# Side-chain changes in a minibinder against a stress-response A/B barrel protein

Target, a stress-response A/B barrel domain-containing protein from Mycobacteriales: MPVIHVVTFTFAPDVADEVMADLGAALDDFAPRTGAIRYYHGPDIGVRDGNAHYAVTAVFEGRNAFLDYISDPEHLRLIRDKVAPHLQSRSAVQFDVAPDGFNSPRDAAVFGSAR

Starting minibinder, 79 residues: SEEEFDEDDEFVKEAKKLAREKEPEIAKMIGDPKAKVDDIEIPFYDKDNGVSVFIYVKLGDREFALLIRADGKVEFIDI

Backbone model:
Amino acid sequence: MPVIHVVTFTFAPDVADEVMADLGAALDDFAPRTGAIRYYHGPDIGVRDGNAHYAVTAVFEGRNAFLDYISDPEHLRLIRDKVAPHLQSRSAVQFDVAPDGFNSPRDAAVFGSAR
Amino acid sequence: SEEEFDEDDEFVKEAKKLAREKEPEIAKMIGDPKAKVDDIEIPFYDKDNGVSVFIYVKLGDREFALLIRADGKVEFIDI
Repeated sequence: MPVIHVVTFTFAPDVADEVMADLGAALDDFAPRTGAIRYYHGPDIGVRDGNAHYAVTAVFEGRNAFLDYISDPEHLRLIRDKVAPHLQSRSAVQFDVAPDGFNSPRDAAVFGSAR
Repeated sequence: SEEEFDEDDEFVKEAKKLAREKEPEIAKMIGDPKAKVDDIEIPFYDKDNGVSVFIYVKLGDREFALLIRADGKVEFIDI
């Protein structure tokens, strides 16, 4: 059963822009090795005050793929070097999504595709 | 990048104790009730917002990152 992972970060105010740029570059490099079917990340687009600063959202084929991702040595190193030294707060959720539970036919094709 | 802390550091000792106390919660979260904390590594801490300690914990063949905050709250960290 596919797993959707959502995480947001708020960083210390005095380092937020530089930290986000450095994190974004590192995540761009890491993305092909995450094992995710889809992997998105980026800074908040700034249209509303009080939002978190940065987010990752990803789709894994199952819980084991997600657990492999969060325990990957490269992922752990990225947390150590790019996130944890600057982290003020974090919020996250992972949830199961049945293929027929998607709000978009495009998302269902992605997860259920045999292409 | 930060190195492992001195094993005699009081914050390191407290962080390791808290991580081991959280073992049942961690095991439940990963869906493996037999999981044990095998190893704890503390690569750094953040003094600017109080003392927070970043740790790695090994549970079977997998390793996870945790943040232990100055108030004792334990959080998983992932990206």

All structures and binding outcomes here were predicted computationally; none came from an experiment.

The site combined a helical surface, running from target Leu67 to Ala84, with a strand edge at target Arg90 and a hydrophobic pocket around target Phe9. The binder laid its strands against the helical surface, while its terminal loop, residues 77 to 79, reached toward the pocket. Each variant was built on and compared with the working design, the best so far. All changes were in the binder.

## p.Asp78Glu

Predicted affinity fell with this change. In the terminal loop, Asp78 had packed against target Ile70 and held target Arg90 through a salt bridge and a backbone hydrogen bond. Glutamate kept the charge, so its extra length may have been the problem, but the variant could not be placed reliably.

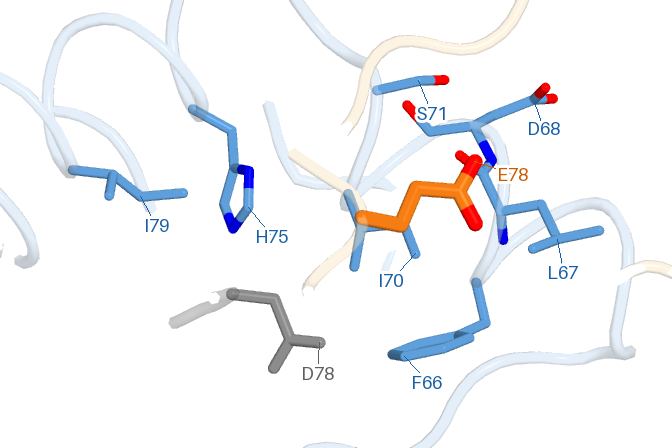
The p.Asp78Glu variant overlaid on the earlier pose, with the old side chain gray, the new one orange, and target residues including Ile70 and His75 blue. Here and below, any dashes link polar atoms that lie close in one sampled model; the discussion ignores those that don't recur across predictions.

## p.Ala65Ile

Isoleucine in the third strand was predicted to weaken binding. Binder Ala65 had rested against target Ile79, where a larger, branched side chain may have lacked room. No dependable pose emerged to confirm this.

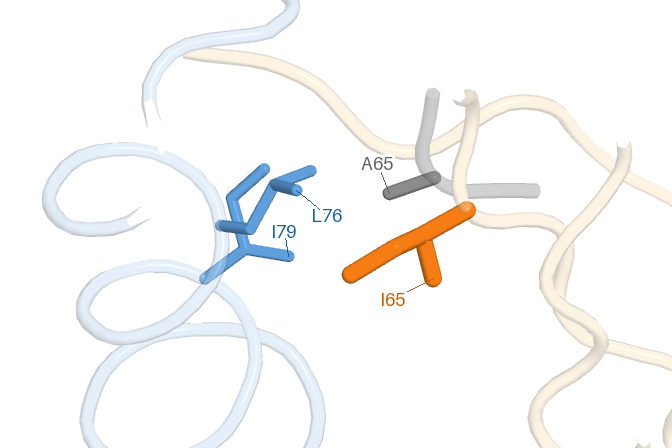
The p.Ala65Ile change beside target Leu76 and Ile79.

## p.Ile79Ala

Predicted affinity rose sharply, and this variant became the working design. The binder's terminal isoleucine had contacted target Phe9, Leu27, Val56 and their neighbours. Alanine kept only the Phe9 packing, along with the backbone hydrogen bonds to target His5, Tyr69 and His75, while binder Ile77 gained contact with target Ala84. Comfortable seating of the backbone perhaps mattered more than filling the pocket.

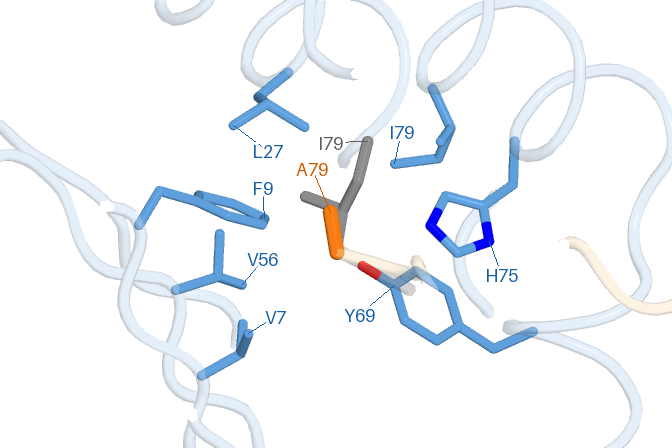
The p.Ile79Ala change among target Phe9, Leu27, Tyr69 and His75.

## p.Arg62His + p.Asp78Val

This pair was predicted to be severely damaging. Binder Arg62, in the third strand, had formed a salt bridge with target Asp68, as binder Asp78 had with target Arg90. Neither mostly neutral histidine nor nonpolar valine could be expected to replace those charges, though the pose was uncertain and neither change could be blamed alone.

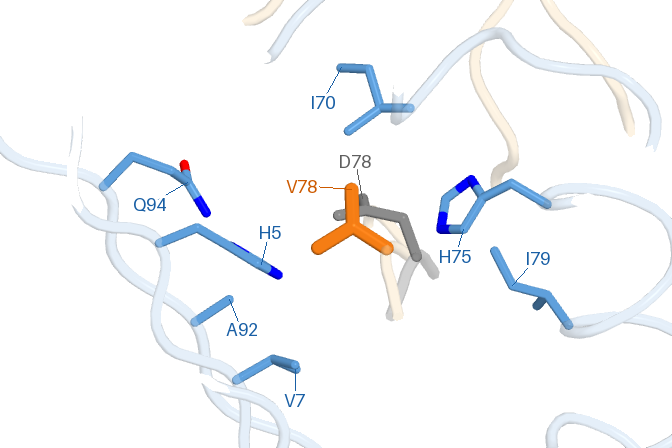
The p.Asp78Val change near target His5, Val7 and Ile70.

## p.Asp46Glu + p.Asp78Ser

These changes were predicted to be tolerated, but brought no gain and were not kept. Binder residue 46, in the first strand, lost a marginal contact with target Pro85. Ser78 preserved the packing on target Ile70 and the backbone bond to target Arg90, and replaced the salt bridge with a hydrogen bond. A short polar group apparently sufficed.

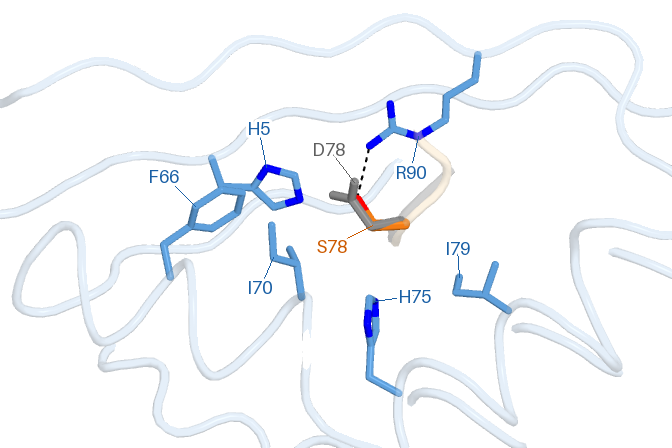
The p.Asp78Ser change with target Ile70 and Arg90.

## p.Glu4Asp + p.Ile77Leu

Together these loop changes were predicted to strengthen binding, and both entered the working design. Binder residue 4 had no persistent target contact in either form. Leu77 stayed against target Ile79 and Ala84 but gave up isoleucine's contact with target Leu87. The contacts did not explain the gain.

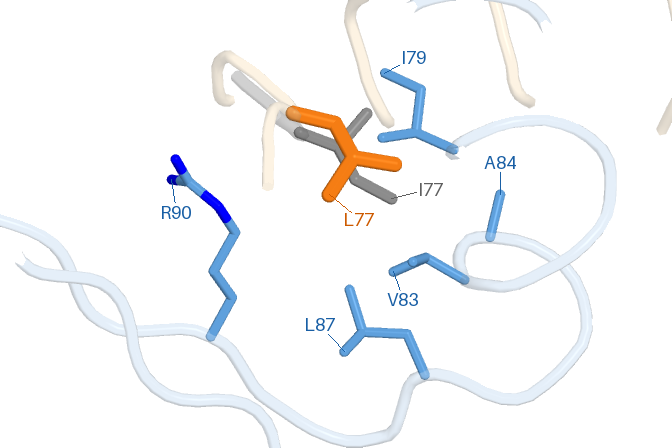
The p.Ile77Leu change near target Ile79, Ala84 and Leu87.

## p.Tyr56Asn + p.Arg62Met + p.Glu63Tyr + p.Leu77Met

Predicted affinity fell steeply. In the binder's second strand, Tyr56 had packed against target Leu76 and Arg80 and hydrogen-bonded to the Leu76 backbone; the shorter asparagine only grazed Leu76. Met62 kept contact with target Ser71 but lost Leu67 and the Asp68 salt bridge. Tyr63 still met target Leu76, while Met77 exchanged target Ala84 for Leu87 and Arg90. Losing the aromatic ring at 56 was one plausible cause.

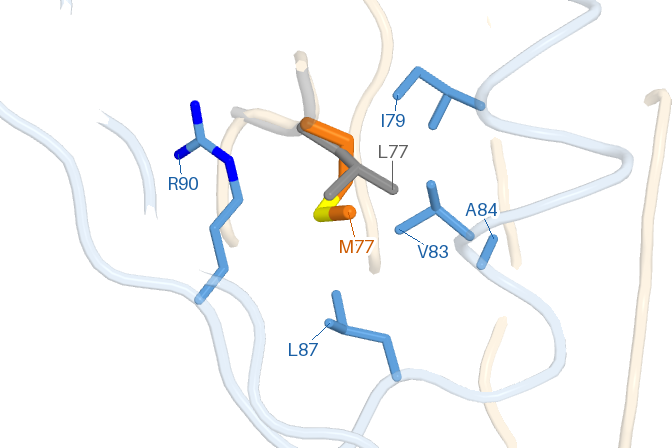
The p.Leu77Met change among target Ile79, Ala84, Leu87 and Arg90.

## p.Phe54Asn + p.Ala65Met

The combination was predicted to be damaging. Binder Phe54, in the second strand, had covered target Ile79, Arg80 and Ala84, a patch that asparagine hardly reached. Met65 extended onto target Leu76, Ile79 and Arg80, but binder Pro43, Phe44 and Tyr56 lost packing on target Arg80, Pro85 and Leu76, respectively. Moving bulk between strands seemed to unsettle the sheet's fit.

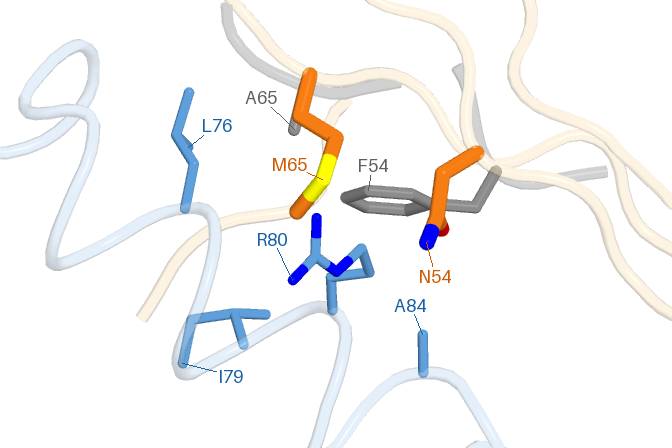
The p.Phe54Asn + p.Ala65Met changes facing target Leu76, Ile79, Arg80 and Ala84.

## p.Phe44Asn + p.Phe54Met + p.Tyr56His + p.Asp78Asn

This set was predicted to weaken binding greatly. It replaced the binder's aromatic cover over target Leu76, Ile79, Arg80, Ala84 and Pro85, and removed the charge facing target Arg90. Reduced hydrophobic burial may have contributed, but no trustworthy arrangement of the complex was found.

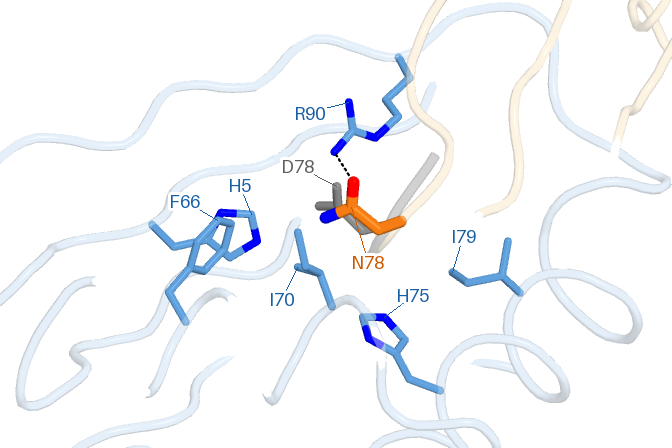
The p.Asp78Asn change near target His5, Ile70 and Arg90.

## p.Pro43Val + p.Asn49Glu + p.Ile55Ala + p.Glu63Thr

Predicted affinity rose, and all four changes were carried forward. Like their predecessors, binder Val43 lay against target Arg80 and binder Thr63 against target Leu76. Binder residues 49 and 55 made no lasting target contact before or after. Valine and threonine both favor strands, so a steadier binder sheet was a possible explanation, although no change was isolated.

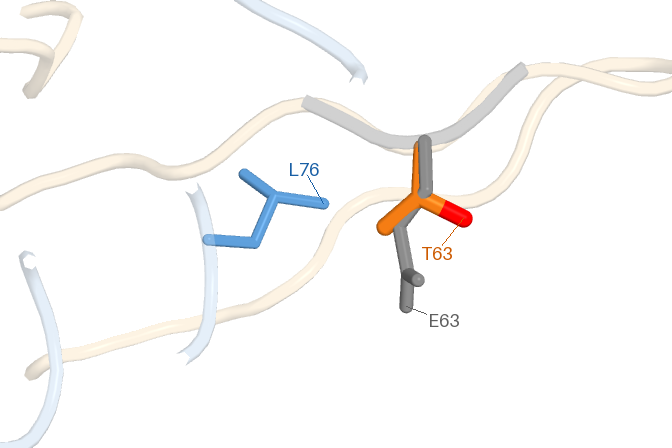
The p.Glu63Thr change beside target Leu76.

## p.Met29Trp + p.Ala79Val

With these larger side chains, predicted affinity fell. Trp29, in the binder's first helix, touched target Leu67 and Ile70 just as methionine had. Val79 retained the terminal hydrogen bonds and added packing on target Leu27 and Leu78. Valine branches at its beta carbon, like the earlier isoleucine, and may have strained the terminus, though tryptophan could also have been responsible.

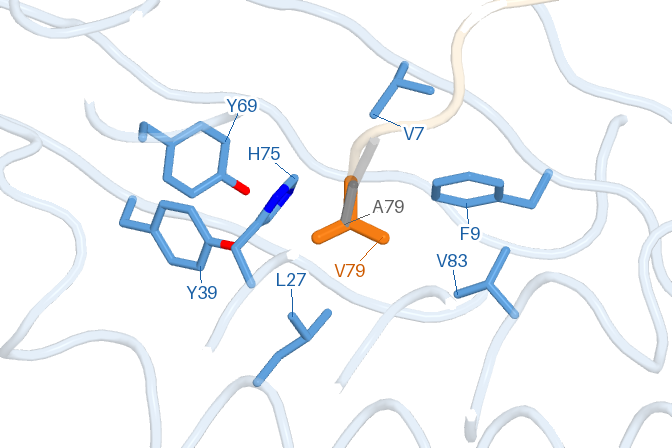
The p.Ala79Val change among target Phe9, Leu27 and His75.

## p.Arg62Met

Alone, this change left predicted affinity about level and was not adopted. Arginine had packed against and hydrogen-bonded to target Leu67 and Ser71, besides pairing with target Asp68; methionine merely brushed Leu67 and Ser71. Those polar bonds may have barely repaid the cost of shedding water. The earlier steep loss involving Met62 therefore probably depended on the accompanying changes.

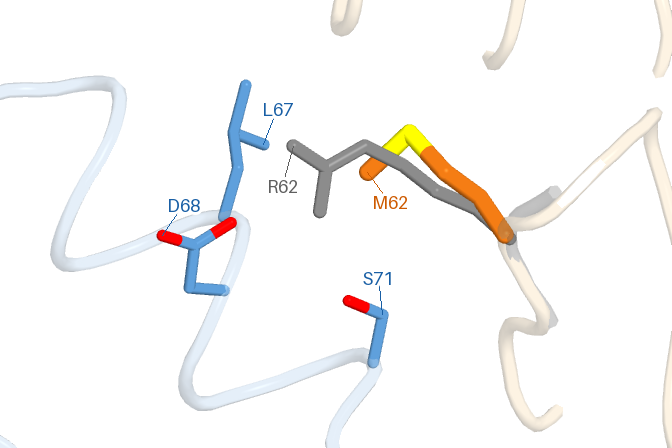
The p.Arg62Met change facing target Leu67, Asp68 and Ser71.

## p.Asp78Leu

Leucine here was predicted to weaken binding. It packed against target His5, Val7 and Ile70 but lost both bonds to target Arg90. Binder Glu75 picked up a salt bridge to that arginine, and binder Lys47 gained hydrogen bonds to the target backbone, yet binder Met29 and Ala79 lost packing on target Ile70 and Phe9, respectively. The new contacts apparently could not replace a polar link from position 78.

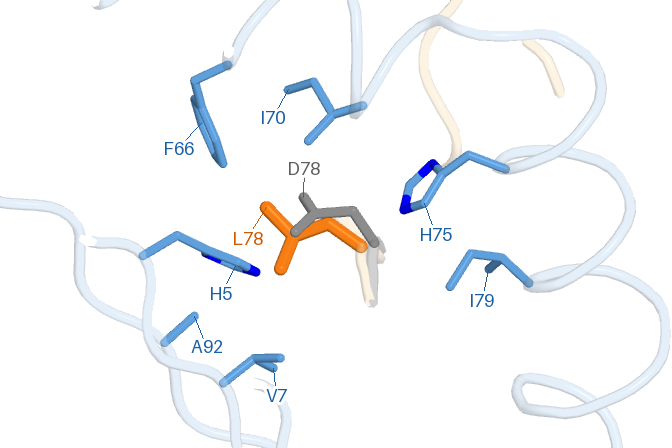
The p.Asp78Leu change beside target His5, Val7 and Ile70.

## p.Ala79Leu

A terminal leucine was predicted to be tolerated, and the working design kept alanine. Leucine maintained the backbone hydrogen bonds and reached beyond target Phe9 to pocket residues including Leu23, Leu27 and Leu78. The pocket thus seemed to accept bulk without rewarding it, suggesting that isoleucine's drawback had been its beta branching.

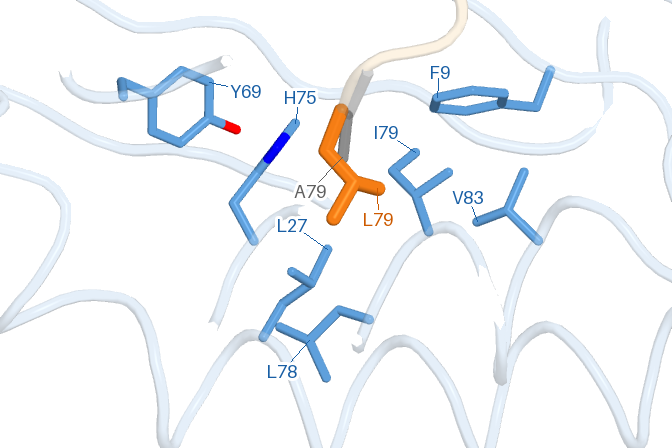
The p.Ala79Leu change among target Phe9, Leu27 and Leu78.

## p.Asp78Tyr + p.Ala79Tyr

The paired tyrosines were predicted to be highly damaging. Binder Tyr78 packed broadly and hydrogen-bonded to target Gln94, but lost the salt bridge and backbone bond to target Arg90. Binder Tyr79 filled the pocket while losing the backbone bond to target His5. The rings probably displaced the loop from its polar anchors.

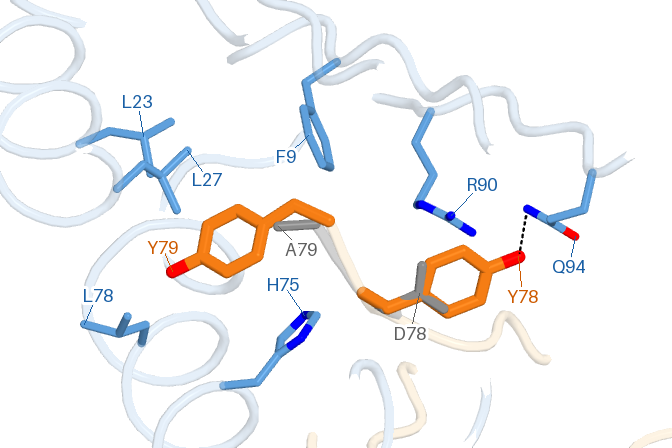
The p.Asp78Tyr + p.Ala79Tyr changes with target Phe9, His75, Arg90 and Gln94.

## p.Phe44Met + p.Phe54Met

Predicted affinity held steady, and the phenylalanines stayed. In the binder's first strand, Met44 contacted target Ala84 instead of Pro85. Met54 reproduced the ring's packing on target Ile79, Arg80 and Ala84, suggesting that this patch needed hydrophobic reach more than aromaticity.

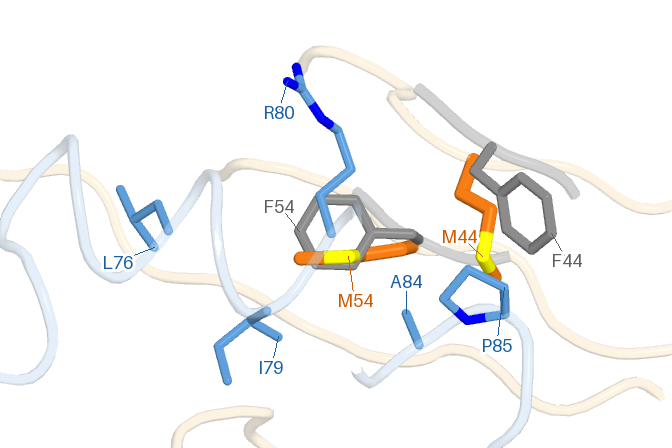
The p.Phe44Met + p.Phe54Met changes over target Ile79, Arg80, Ala84 and Pro85.

## p.Ala65Trp + p.Glu75Trp + p.Leu77Trp + p.Ala79Tyr

A large fall in predicted affinity followed. Binder Ala65 and Glu75 had only skimmed target Leu76 and Arg90, respectively, while Leu77 lay against target Ile79 and Ala84, and Ala79 against target Phe9. So many large rings may have overcrowded the interface, but the variant's placement was too uncertain to tell.

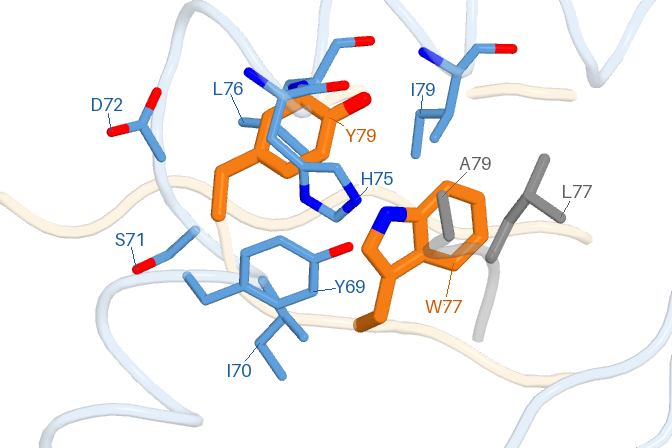
The p.Leu77Trp + p.Ala79Tyr changes overlaid on the earlier pose, near target Tyr69, His75 and Leu76.

## p.Arg62Leu + p.Ala79Lys

These changes were predicted to weaken binding drastically, and the binding geometry was unresolved. Leucine removed the charge facing target Asp68, while lysine introduced one where alanine had met target Phe9. Because methionine had been tolerated at 62, a charge at the hydrophobic pocket was the likelier cause, though it was not tested alone.

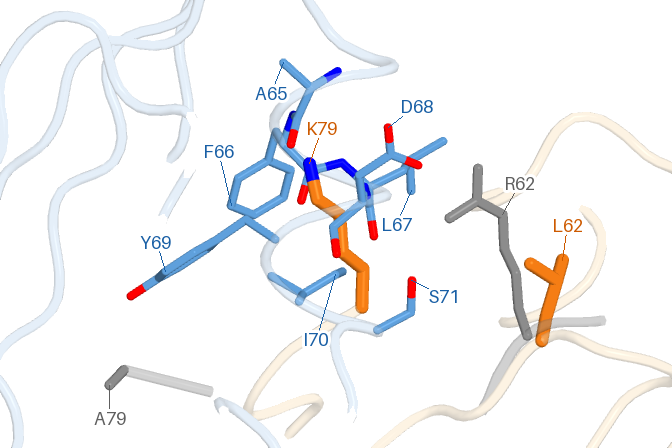
The p.Arg62Leu + p.Ala79Lys changes overlaid on the earlier pose, near target Leu67, Asp68 and Tyr69.

## The final design

The best design overall: SEEDFDEDDEFVKEAKKLAREKEPEIAKMIGDPKAKVDDIEIVFYDKDEGVSVFAYVKLGDRTFALLIRADGKVEFLDA

It carried p.Glu4Asp + p.Pro43Val + p.Asn49Glu + p.Ile55Ala + p.Glu63Thr + p.Ile77Leu + p.Ile79Ala. Its predicted affinity was far above that of the starting design, and its interface was modelled with confidence.

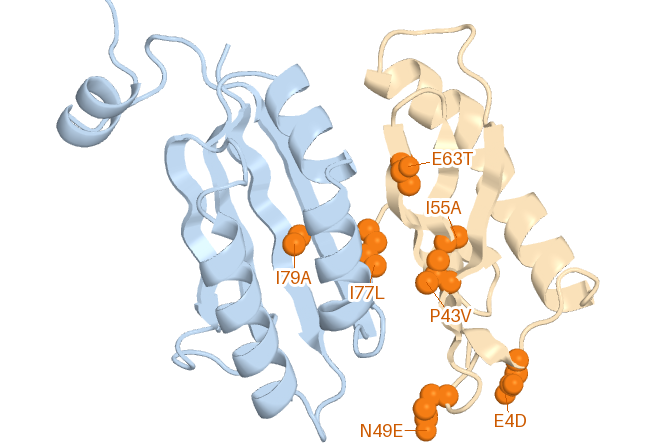
The final complex, with the target pale blue, the binder pale orange, and side chains differing from the start as orange spheres.

## What this target wanted from a binder

The predictions favored a terminal loop anchored by backbone hydrogen bonds to target His5, Tyr69, His75 and Arg90. Binder position 79 did best with alanine or leucine. Position 78 suited a short polar side chain that bonded to target Arg90, either aspartate or serine. The best design placed Leu77 against target Ile79 and Ala84.

Across the binder's sheet, the predictions favored hydrophobic cover of the target surface from Leu76 to Pro85: phenylalanine or methionine at 44 and 54, tyrosine at 56, and a small alanine at 65. Binder Val43 and Thr63 belonged to an advantageous set, although, like most of these sheet preferences, they were assessed only in combination. The salt bridge from binder Arg62 appeared dispensable.

The clearest choices to avoid were isoleucine at 65 or 79 and glutamate or leucine at 78. Combined changes also argued against valine or lysine at 79, large rings in the terminal loop, and asparagine in place of the sheet's aromatic residues. Extra packing alone did not reliably raise predicted affinity.